User: The target is bacterial tRNA pseudouridine(55) synthase: MVLNIYKPLGWTPLQALDALRKVRPELQDAKMTYAGRLDPMAEGVLVVLVGEAVHTKEEYTKLDKTYEADIMFGIGTDTHDLLGMPTIRAAQKITNEQLEEAIKNMHGEKEYAFPIYSSKPVEGKPLFQWARENRMHEIKTPTRLMCVQSMRVIERRSVTGLALQDVIKKNIGNVAGDFRQEAIVAQWNALLGEKEKEIFDVVRVTVQCGSGTYIRTLAHTIGRQLGADAILARLVRTSVGPYAIGDSLRFDNKKQVEDANDSK

The starting nanobody, numbered sequentially like the target, is: QVQLVESGGGLVQPGGSLRLSCAASGFEFELASMNWYRQVPGQGLEWVTSIDEYGGKYYADSVKGRFTVSRDNPKSTVSLQMNSLKPEDTGVYYCMAFNIYLRDEDHWGQGTQVTVSS

Predicted complex (target, then binder):
Amino acid sequence: MVLNIYKPLGWTPLQALDALRKVRPELQDAKMTYAGRLDPMAEGVLVVLVGEAVHTKEEYTKLDKTYEADIMFGIGTDTHDLLGMPTIRAAQKITNEQLEEAIKNMHGEKEYAFPIYSSKPVEGKPLFQWARENRMHEIKTPTRLMCVQSMRVIERRSVTGLALQDVIKKNIGNVAGDFRQEAIVAQWNALLGEKEKEIFDVVRVTVQCGSGTYIRTLAHTIGRQLGADAILARLVRTSVGPYAIGDSLRFDNKKQVEDANDSK
Amino acid sequence: QVQLVESGGGLVQPGGSLRLSCAASGFEFELASMNWYRQVPGQGLEWVTSIDEYGGKYYADSVKGRFTVSRDNPKSTVSLQMNSLKPEDTGVYYCMAFNIYLRDEDHWGQGTQVTVSS
């Protein structure tokens, strides 16, 4: 059995499987896995494999994906999303023409640097070990191929530092589990407290891409092409192959869960 | 409490096989890169293999083609199948978890002894 569920913001995929077991008693003891992870700060389509279907995980993991993503400029984090320790660096104003050119440059099959906290080995040890030892200057960061079939800007907006503080508190406050949220929120508040009137540029894009494409890496790369730090402020997976977000089973209030379980 | 418990070590003849297992608890296992290191007598810790949070597998050159790493996220376990073992593979094997969201916290197991001797 293959299910299309909506993973809420702030949950891990396994937490979504646990919730599914609770609202679908027939699945309490079933074998279950998911195909294609979502980060805590990501939400949307999660493909769940039940029973004998768990053995087809690789097939579903290879499916193409679509996303809606918000890219925020002028801020960096060590995770390249909101759930990380922030830094703020001065950024030049970005014209619409510059943004459109950077987006155009993302199309196709291209090489991207591995994130420095990845497991990709260099000279006999994982890249994250080089990064923790502050020895990244002794190596050449390896690259990987990712394929962007389409990327389009659908909205551009500005947020103040004050408004961003509220967004950070709300979104990180929804994260389940221990991700050091208290320390992260404190650092965000410390940095933004001196920048309440500062304007941060946020661009919403749609992305169609192959499996193994890290949207956080695309956001970071767009920022570098524009001479700015950039992170994902929002990520929604809108489809996995034929599985669309409009058909996803949701864990909203009790009423929706009860209706989903009423199968006669 | 974070725990990593290795098992499956032992004494084996050259050319033999062993399967190591690491059972994890007390943290967000699916978000962690899972790693095997070994302590060879008289040397520092040596990285052996990793399986990242995306399922990507990486091997040191000395074990490539002989060792296979895998993970089972629902069961919070990682396994290392070691084939065609050599005396040079002798050491204490440690399971280690790295999580980018908690990057200042490394979690290590107690280790399991692997001895390859005739």

Reply: All structures and binding outcomes here are computed predictions, not measurements.

User: True or false: with glycine in place of Ser33 (CDR1) and arginine in place of Tyr54 (CDR2), the nanobody would outperform the starting design.

Reply: False, it is predicted to underperform. Position 33 loses its hydrogen bond to target Ser119. Position 54 keeps target Tyr214 but loses Arg37 and Arg216, which may repel another arginine. Either mutation could be responsible.

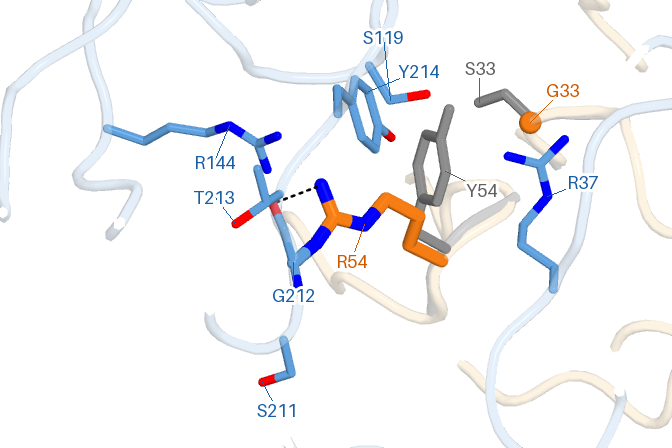
Binder Arg54 and Gly33 near target Arg37, Ser119 and Tyr214, with old side chains gray, new ones orange and target residues blue. Each close-up shows one of several predicted models, with close polar atoms joined by dashes; some don't hold up in repeat predictions, and the text doesn't count them.

User: What's the binding outcome of methionine in place of Glu30 (CDR1) and leucine in place of Tyr54?

Reply: A predicted reduction. Binder Glu30 hydrogen-bonds to target Thr12, Tyr34 and the Leu14 backbone, whereas methionine only rests against Tyr34. Leucine loses the bond to target Arg216. The missing polar contacts may explain the drop.

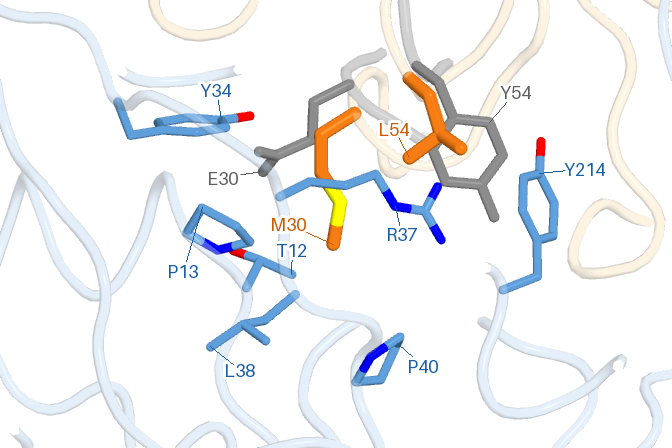
Binder Met30 and Leu54 near target Thr12, Tyr34, Arg37 and Tyr214.

User: What are isoleucine in place of both Glu28 (CDR1) and Ser33, methionine in place of Glu30 and valine in place of Glu105 (CDR3) likely to do?

Reply: Diminish predicted binding. The isoleucines find packing, including against target Thr12 and Phe128, and valine has no lasting partner. The hydrogen bonds of binder Glu30 and Ser33 disappear, perhaps outweighing that packing.

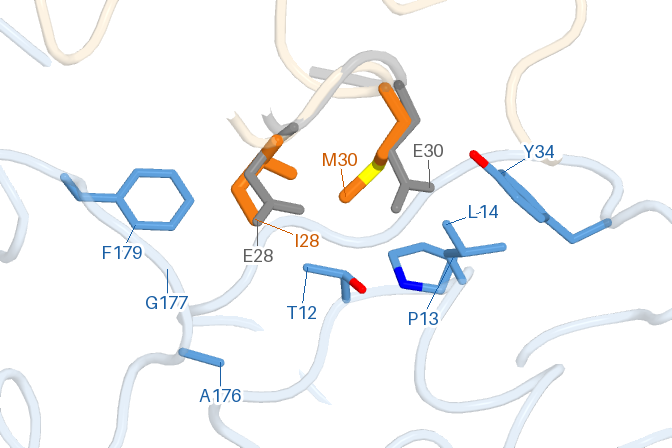
Binder Met30 and Ile28 near target Thr12, Pro13 and Phe179.

User: Is binding better with methionine in place of Ser33 and, in CDR3, phenylalanine in place of both Tyr101 and Asp106 and glutamate in place of Asp104?

Reply: No, it's predicted to be worse. Binder Met33 and Phe106 trade polar contacts for packing around target Phe128, and Glu104 makes a backbone hydrogen bond with target Arg132. Position 101, lacking its hydroxyl, keeps target Phe179 but loses Pro40, Thr79, Asp81 and Leu83. These effects can't be separated.

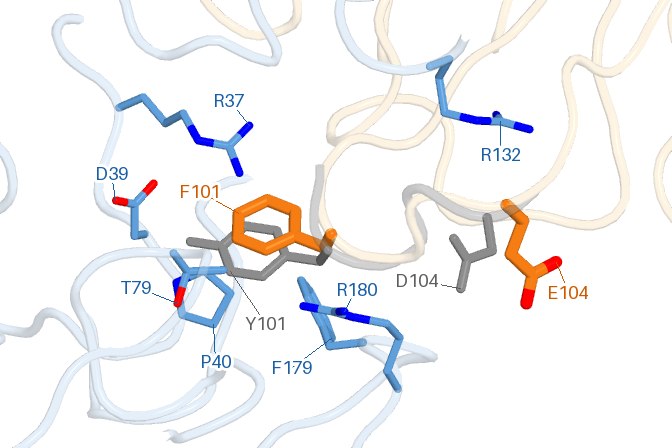
Binder Phe101 and Glu104 near target Pro40, Arg132 and Phe179.

User: True or false: tyrosine in place of Glu105 makes a weaker binder.

Reply: False; predicted binding barely shifts. The glutamate has no stable partner and tyrosine only grazes target Arg180, so little seems gained or lost.

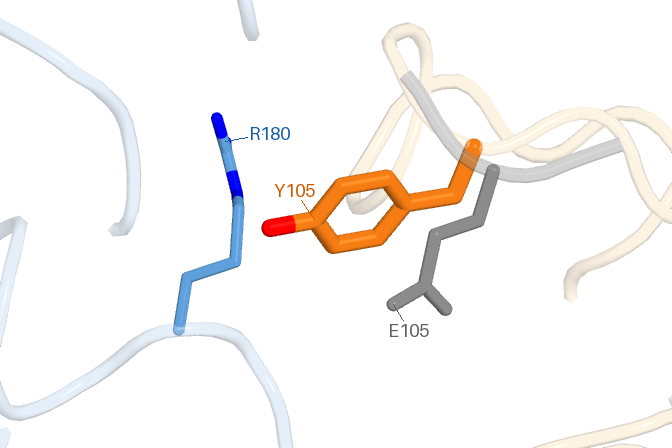
Binder Tyr105 near target Arg180.

User: Does glycine in place of Asp106 weaken the interaction?

Reply: No, the modelled interaction is essentially unaffected. The salt bridge to target Arg132 goes, but binder Asp104 gains a backbone hydrogen bond with that arginine, possibly compensating.

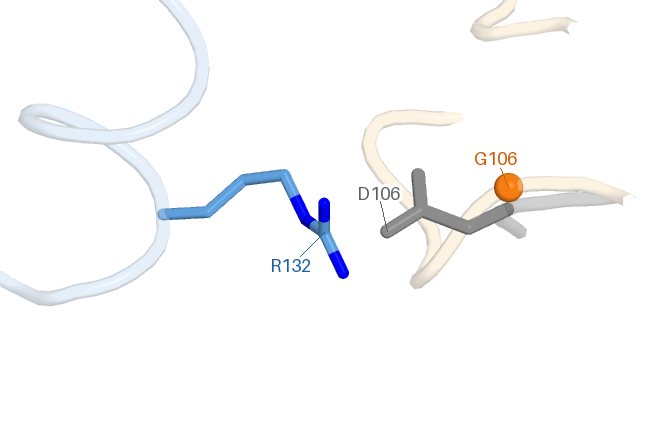
Binder Gly106 near target Arg132.

User: True or false: a CDR3 with lysine in place of Phe98, tyrosine in place of Ile100, arginine in place of Tyr101 and threonine in place of Asp106 would outperform the original.

Reply: False, it is predicted to bind far worse. The variant can't be placed reliably, so its contacts are unknown. Binder Phe98 originally lies against target Tyr117 and Phe128, and binder Tyr101 against target Leu83 and Phe179. Burying charges on such nonpolar surfaces is plausibly costly.

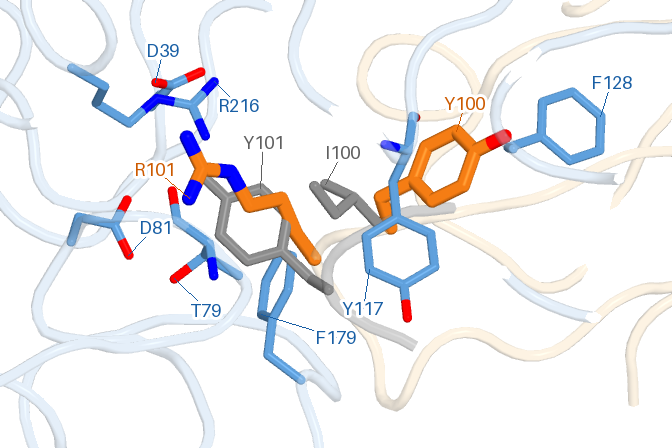
Binder Arg101 and Tyr100, laid onto the earlier pose, near target Asp81, Tyr117 and Phe179.

User: What's the binding outcome of glutamate in place of Leu31, in CDR1?

Reply: A predicted improvement, making this the best design so far. Like leucine, glutamate touches target Pro40 and Phe179, but it adds a salt bridge to Arg37. That pairing probably outweighs the hydrogen bonds lost by binder Tyr101 and Arg103.

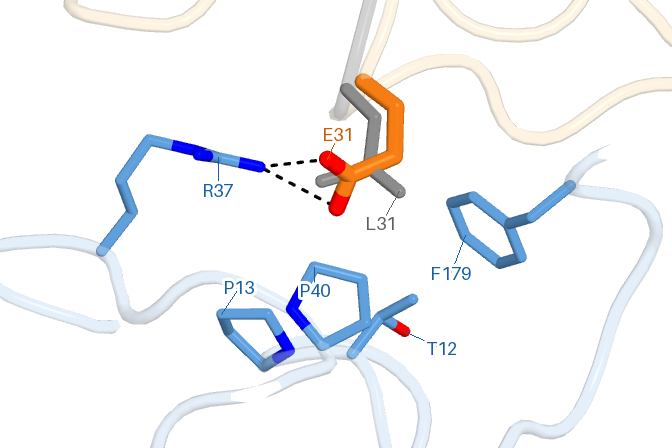
Binder Glu31 near target Arg37, Pro40 and Phe179.

User: On that design, what are aspartate in place of Gly55 (CDR2) and lysine in place of Glu105 likely to do?

Reply: Enhance predicted binding, and both carry forward. Aspartate forms a salt bridge with target Lys57, where glycine offers no side chain. Binder Lys105 has no consistent contact here, so the bridge is the likelier cause, though this trial doesn't isolate it.

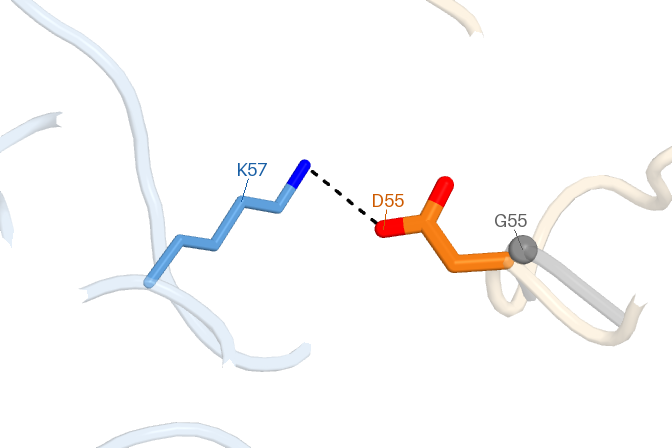
Binder Asp55 near target Lys57.

User: Is binding better with aspartate in place of Glu28, alanine in place of Gly56 (CDR2), proline in place of Ile100 and glycine in place of Asp106?

Reply: Not better; it's predicted to be unchanged, and none is kept. Position 28 trades target Phe179 for a hydrogen bond to the Asp178 backbone, and alanine finds no partner. Proline loosens contact with target Tyr117, and glycine gives up Arg132. New hydrogen bonds from binder Tyr101 to target Arg37 and Asp39 may offset the losses.

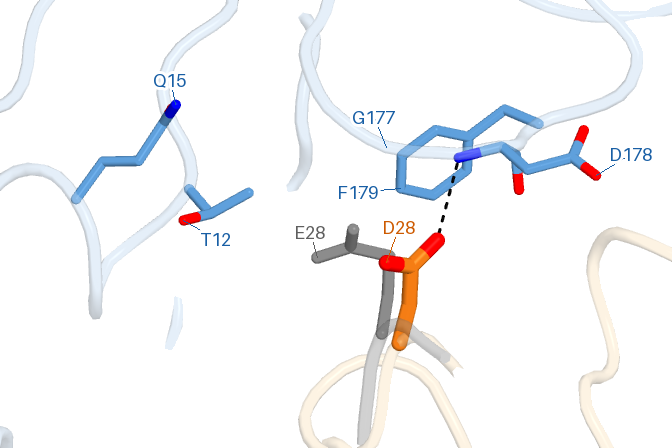
Binder Asp28 near target Asp178 and Phe179.

User: True or false: proline in place of both Ile100 and Arg103, asparagine in place of Leu102 and serine in place of Asp106, all in CDR3, make a weaker binder.

Reply: False, it becomes a stronger predicted binder, and all four carry forward. Asparagine hydrogen-bonds to target Asp178, which leucine merely touches. Binder Pro103 loses the salt bridge to target Asp78 but lies against Tyr117 and Arg180, while binder Pro100 makes little contact. Serine hydrogen-bonds to target Arg132, and binder Tyr101 regains its bond to target Asp81. The prolines may stiffen the loop usefully, but credit belongs to the set.

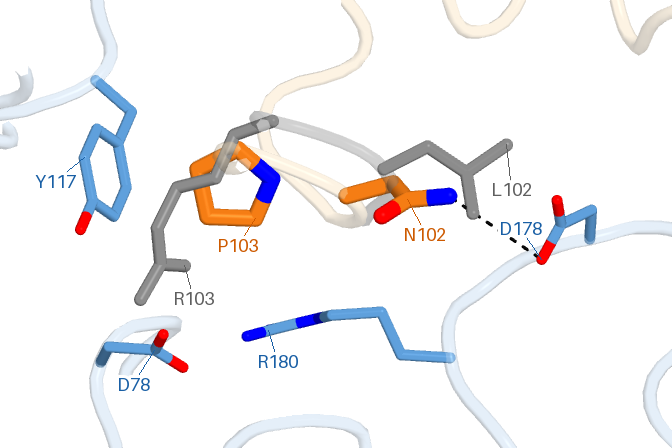
Binder Pro103 and Asn102 near target Asp78, Tyr117, Asp178 and Arg180.

User: Do asparagine in place of Ser50 (CDR2) and glutamate in place of Asn102 weaken the interaction?

Reply: Yes, they weaken the modelled interaction. Binder Asn50 gains a hydrogen bond to the backbone of target Ser119. However, position 102 loses its bond to target Asp178 and brings a negative charge beside it, so repulsion probably dominates.

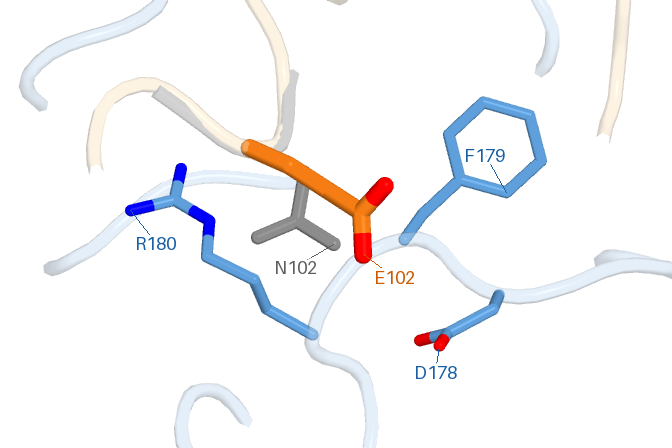
Binder Glu102 near target Asp178 and Arg180.

User: True or false: glutamine in place of Tyr54 would outperform the best design so far.

Reply: False, the two are predicted to tie, so tyrosine stays. Glutamine still lies against target Arg37 and Tyr214 but drops the hydrogen bonds to Asp39 and Arg216, suggesting those are dispensable.

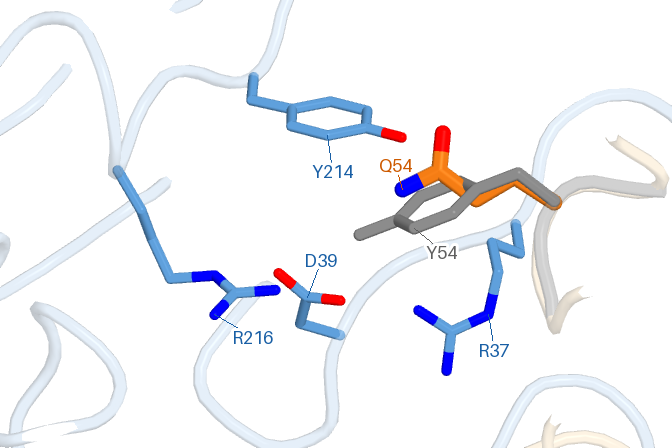
Binder Gln54 near target Arg37, Asp39, Tyr214 and Arg216.

User: What's the binding outcome of leucine in place of Glu30?

Reply: A predicted reduction. Leucine fits against target Pro13, Leu14 and Tyr34, but its side chain can't accept hydrogen bonds. As a lone mutation, it suggests that glutamate's polar contacts matter.

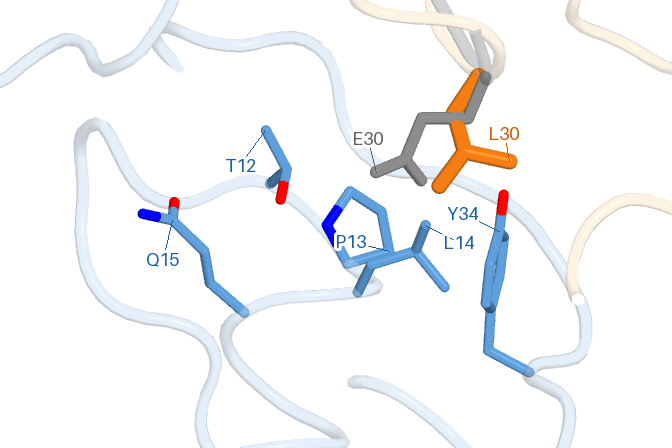
Binder Leu30 near target Thr12, Pro13, Leu14 and Tyr34.

User: What are tryptophan in place of Glu30, valine in place of Glu31 and tyrosine in place of both Asn35 (CDR1) and Asn102 likely to do?

Reply: Diminish predicted binding. The aromatics add packing, and binder Tyr102 still hydrogen-bonds to target Asp178. But binder Glu30's hydrogen bonds and Glu31's salt bridge vanish, and extra bulk apparently can't replace them.

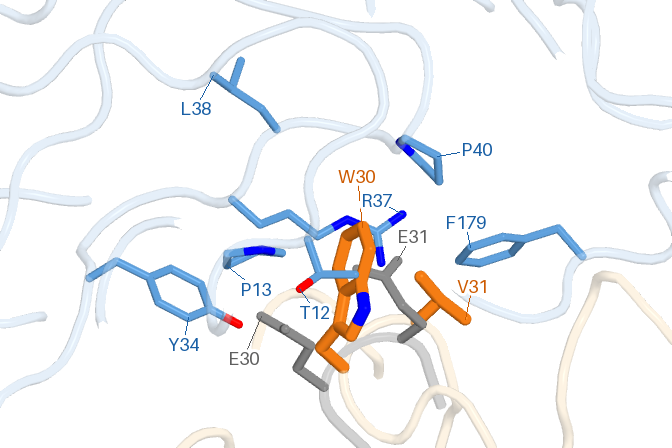
Binder Trp30 and Val31 near target Thr12, Arg37 and Phe179.

User: Is binding better with leucine in place of both Ser33 and Phe98?

Reply: No, it's predicted to be far worse. Position 33 loses its hydrogen bond to target Ser119, and position 98 keeps target Phe128 but loses Tyr117 and Arg132. Binder Glu30 also loses its bond to target Thr12. Both the missing ring and a disturbed CDR1 may contribute.

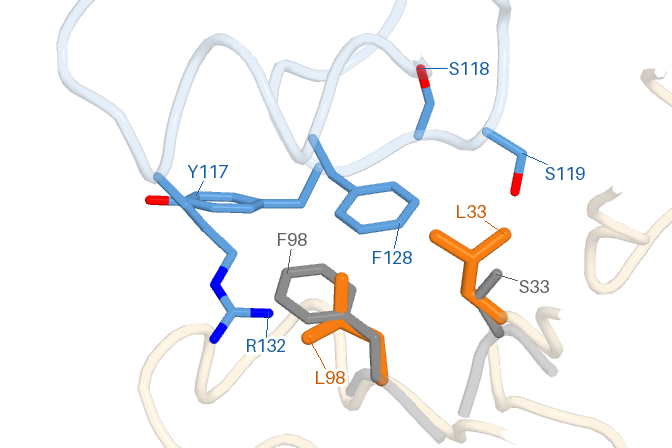
Binder Leu98 and Leu33 near target Tyr117, Ser119, Phe128 and Arg132.

User: Which design is best overall?

Reply: The one carrying Glu31, Asp55, Pro100, Asn102, Pro103, Lys105 and Ser106. It is predicted to bind far better than the start, with a confidently modelled interface.

Its sequence is: QVQLVESGGGLVQPGGSLRLSCAASGFEFEEASMNWYRQVPGQGLEWVTSIDEYDGKYYADSVKGRFTVSRDNPKSTVSLQMNSLKPEDTGVYYCMAFNPYNPDKSHWGQGTQVTVSS

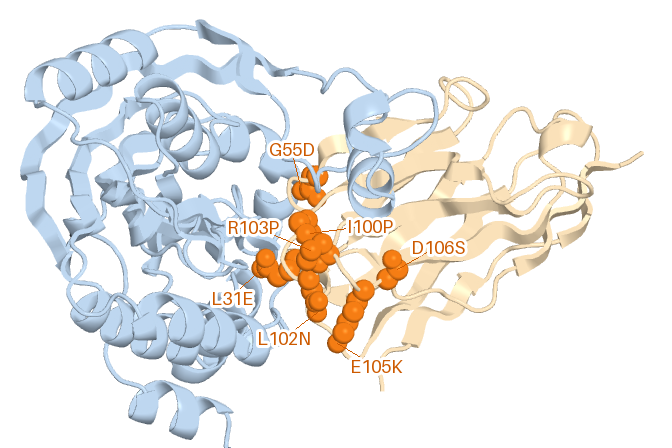
The final complex, with the target pale blue, the binder pale orange and side chains that differ from the start as orange spheres.

User: What does this target want from a binder?

Reply: The predictions favor well-placed acids: Glu30 for hydrogen bonds around target Thr12 and Tyr34, Glu31 for target Arg37, and probably Asp55 for target Lys57.

In CDR3, they favor aromatic Phe98 against target Tyr117 and Phe128, and Tyr101 reaching target Asp81 and Phe179. Prolines at 100 and 103 accompany a neutral, polar Asn102 beside target Asp178, which also pairs with binder Lys105 in the final model. These preferences rest on combined mutations. Binder position 54 tolerates glutamine, and 106 needs no charge.

They disfavor hydrophobic residues at binder position 30. Less certainly, they argue against an acid at 102, positive charges at 98 and 101, and replacing the small, hydrogen-bonding Ser33.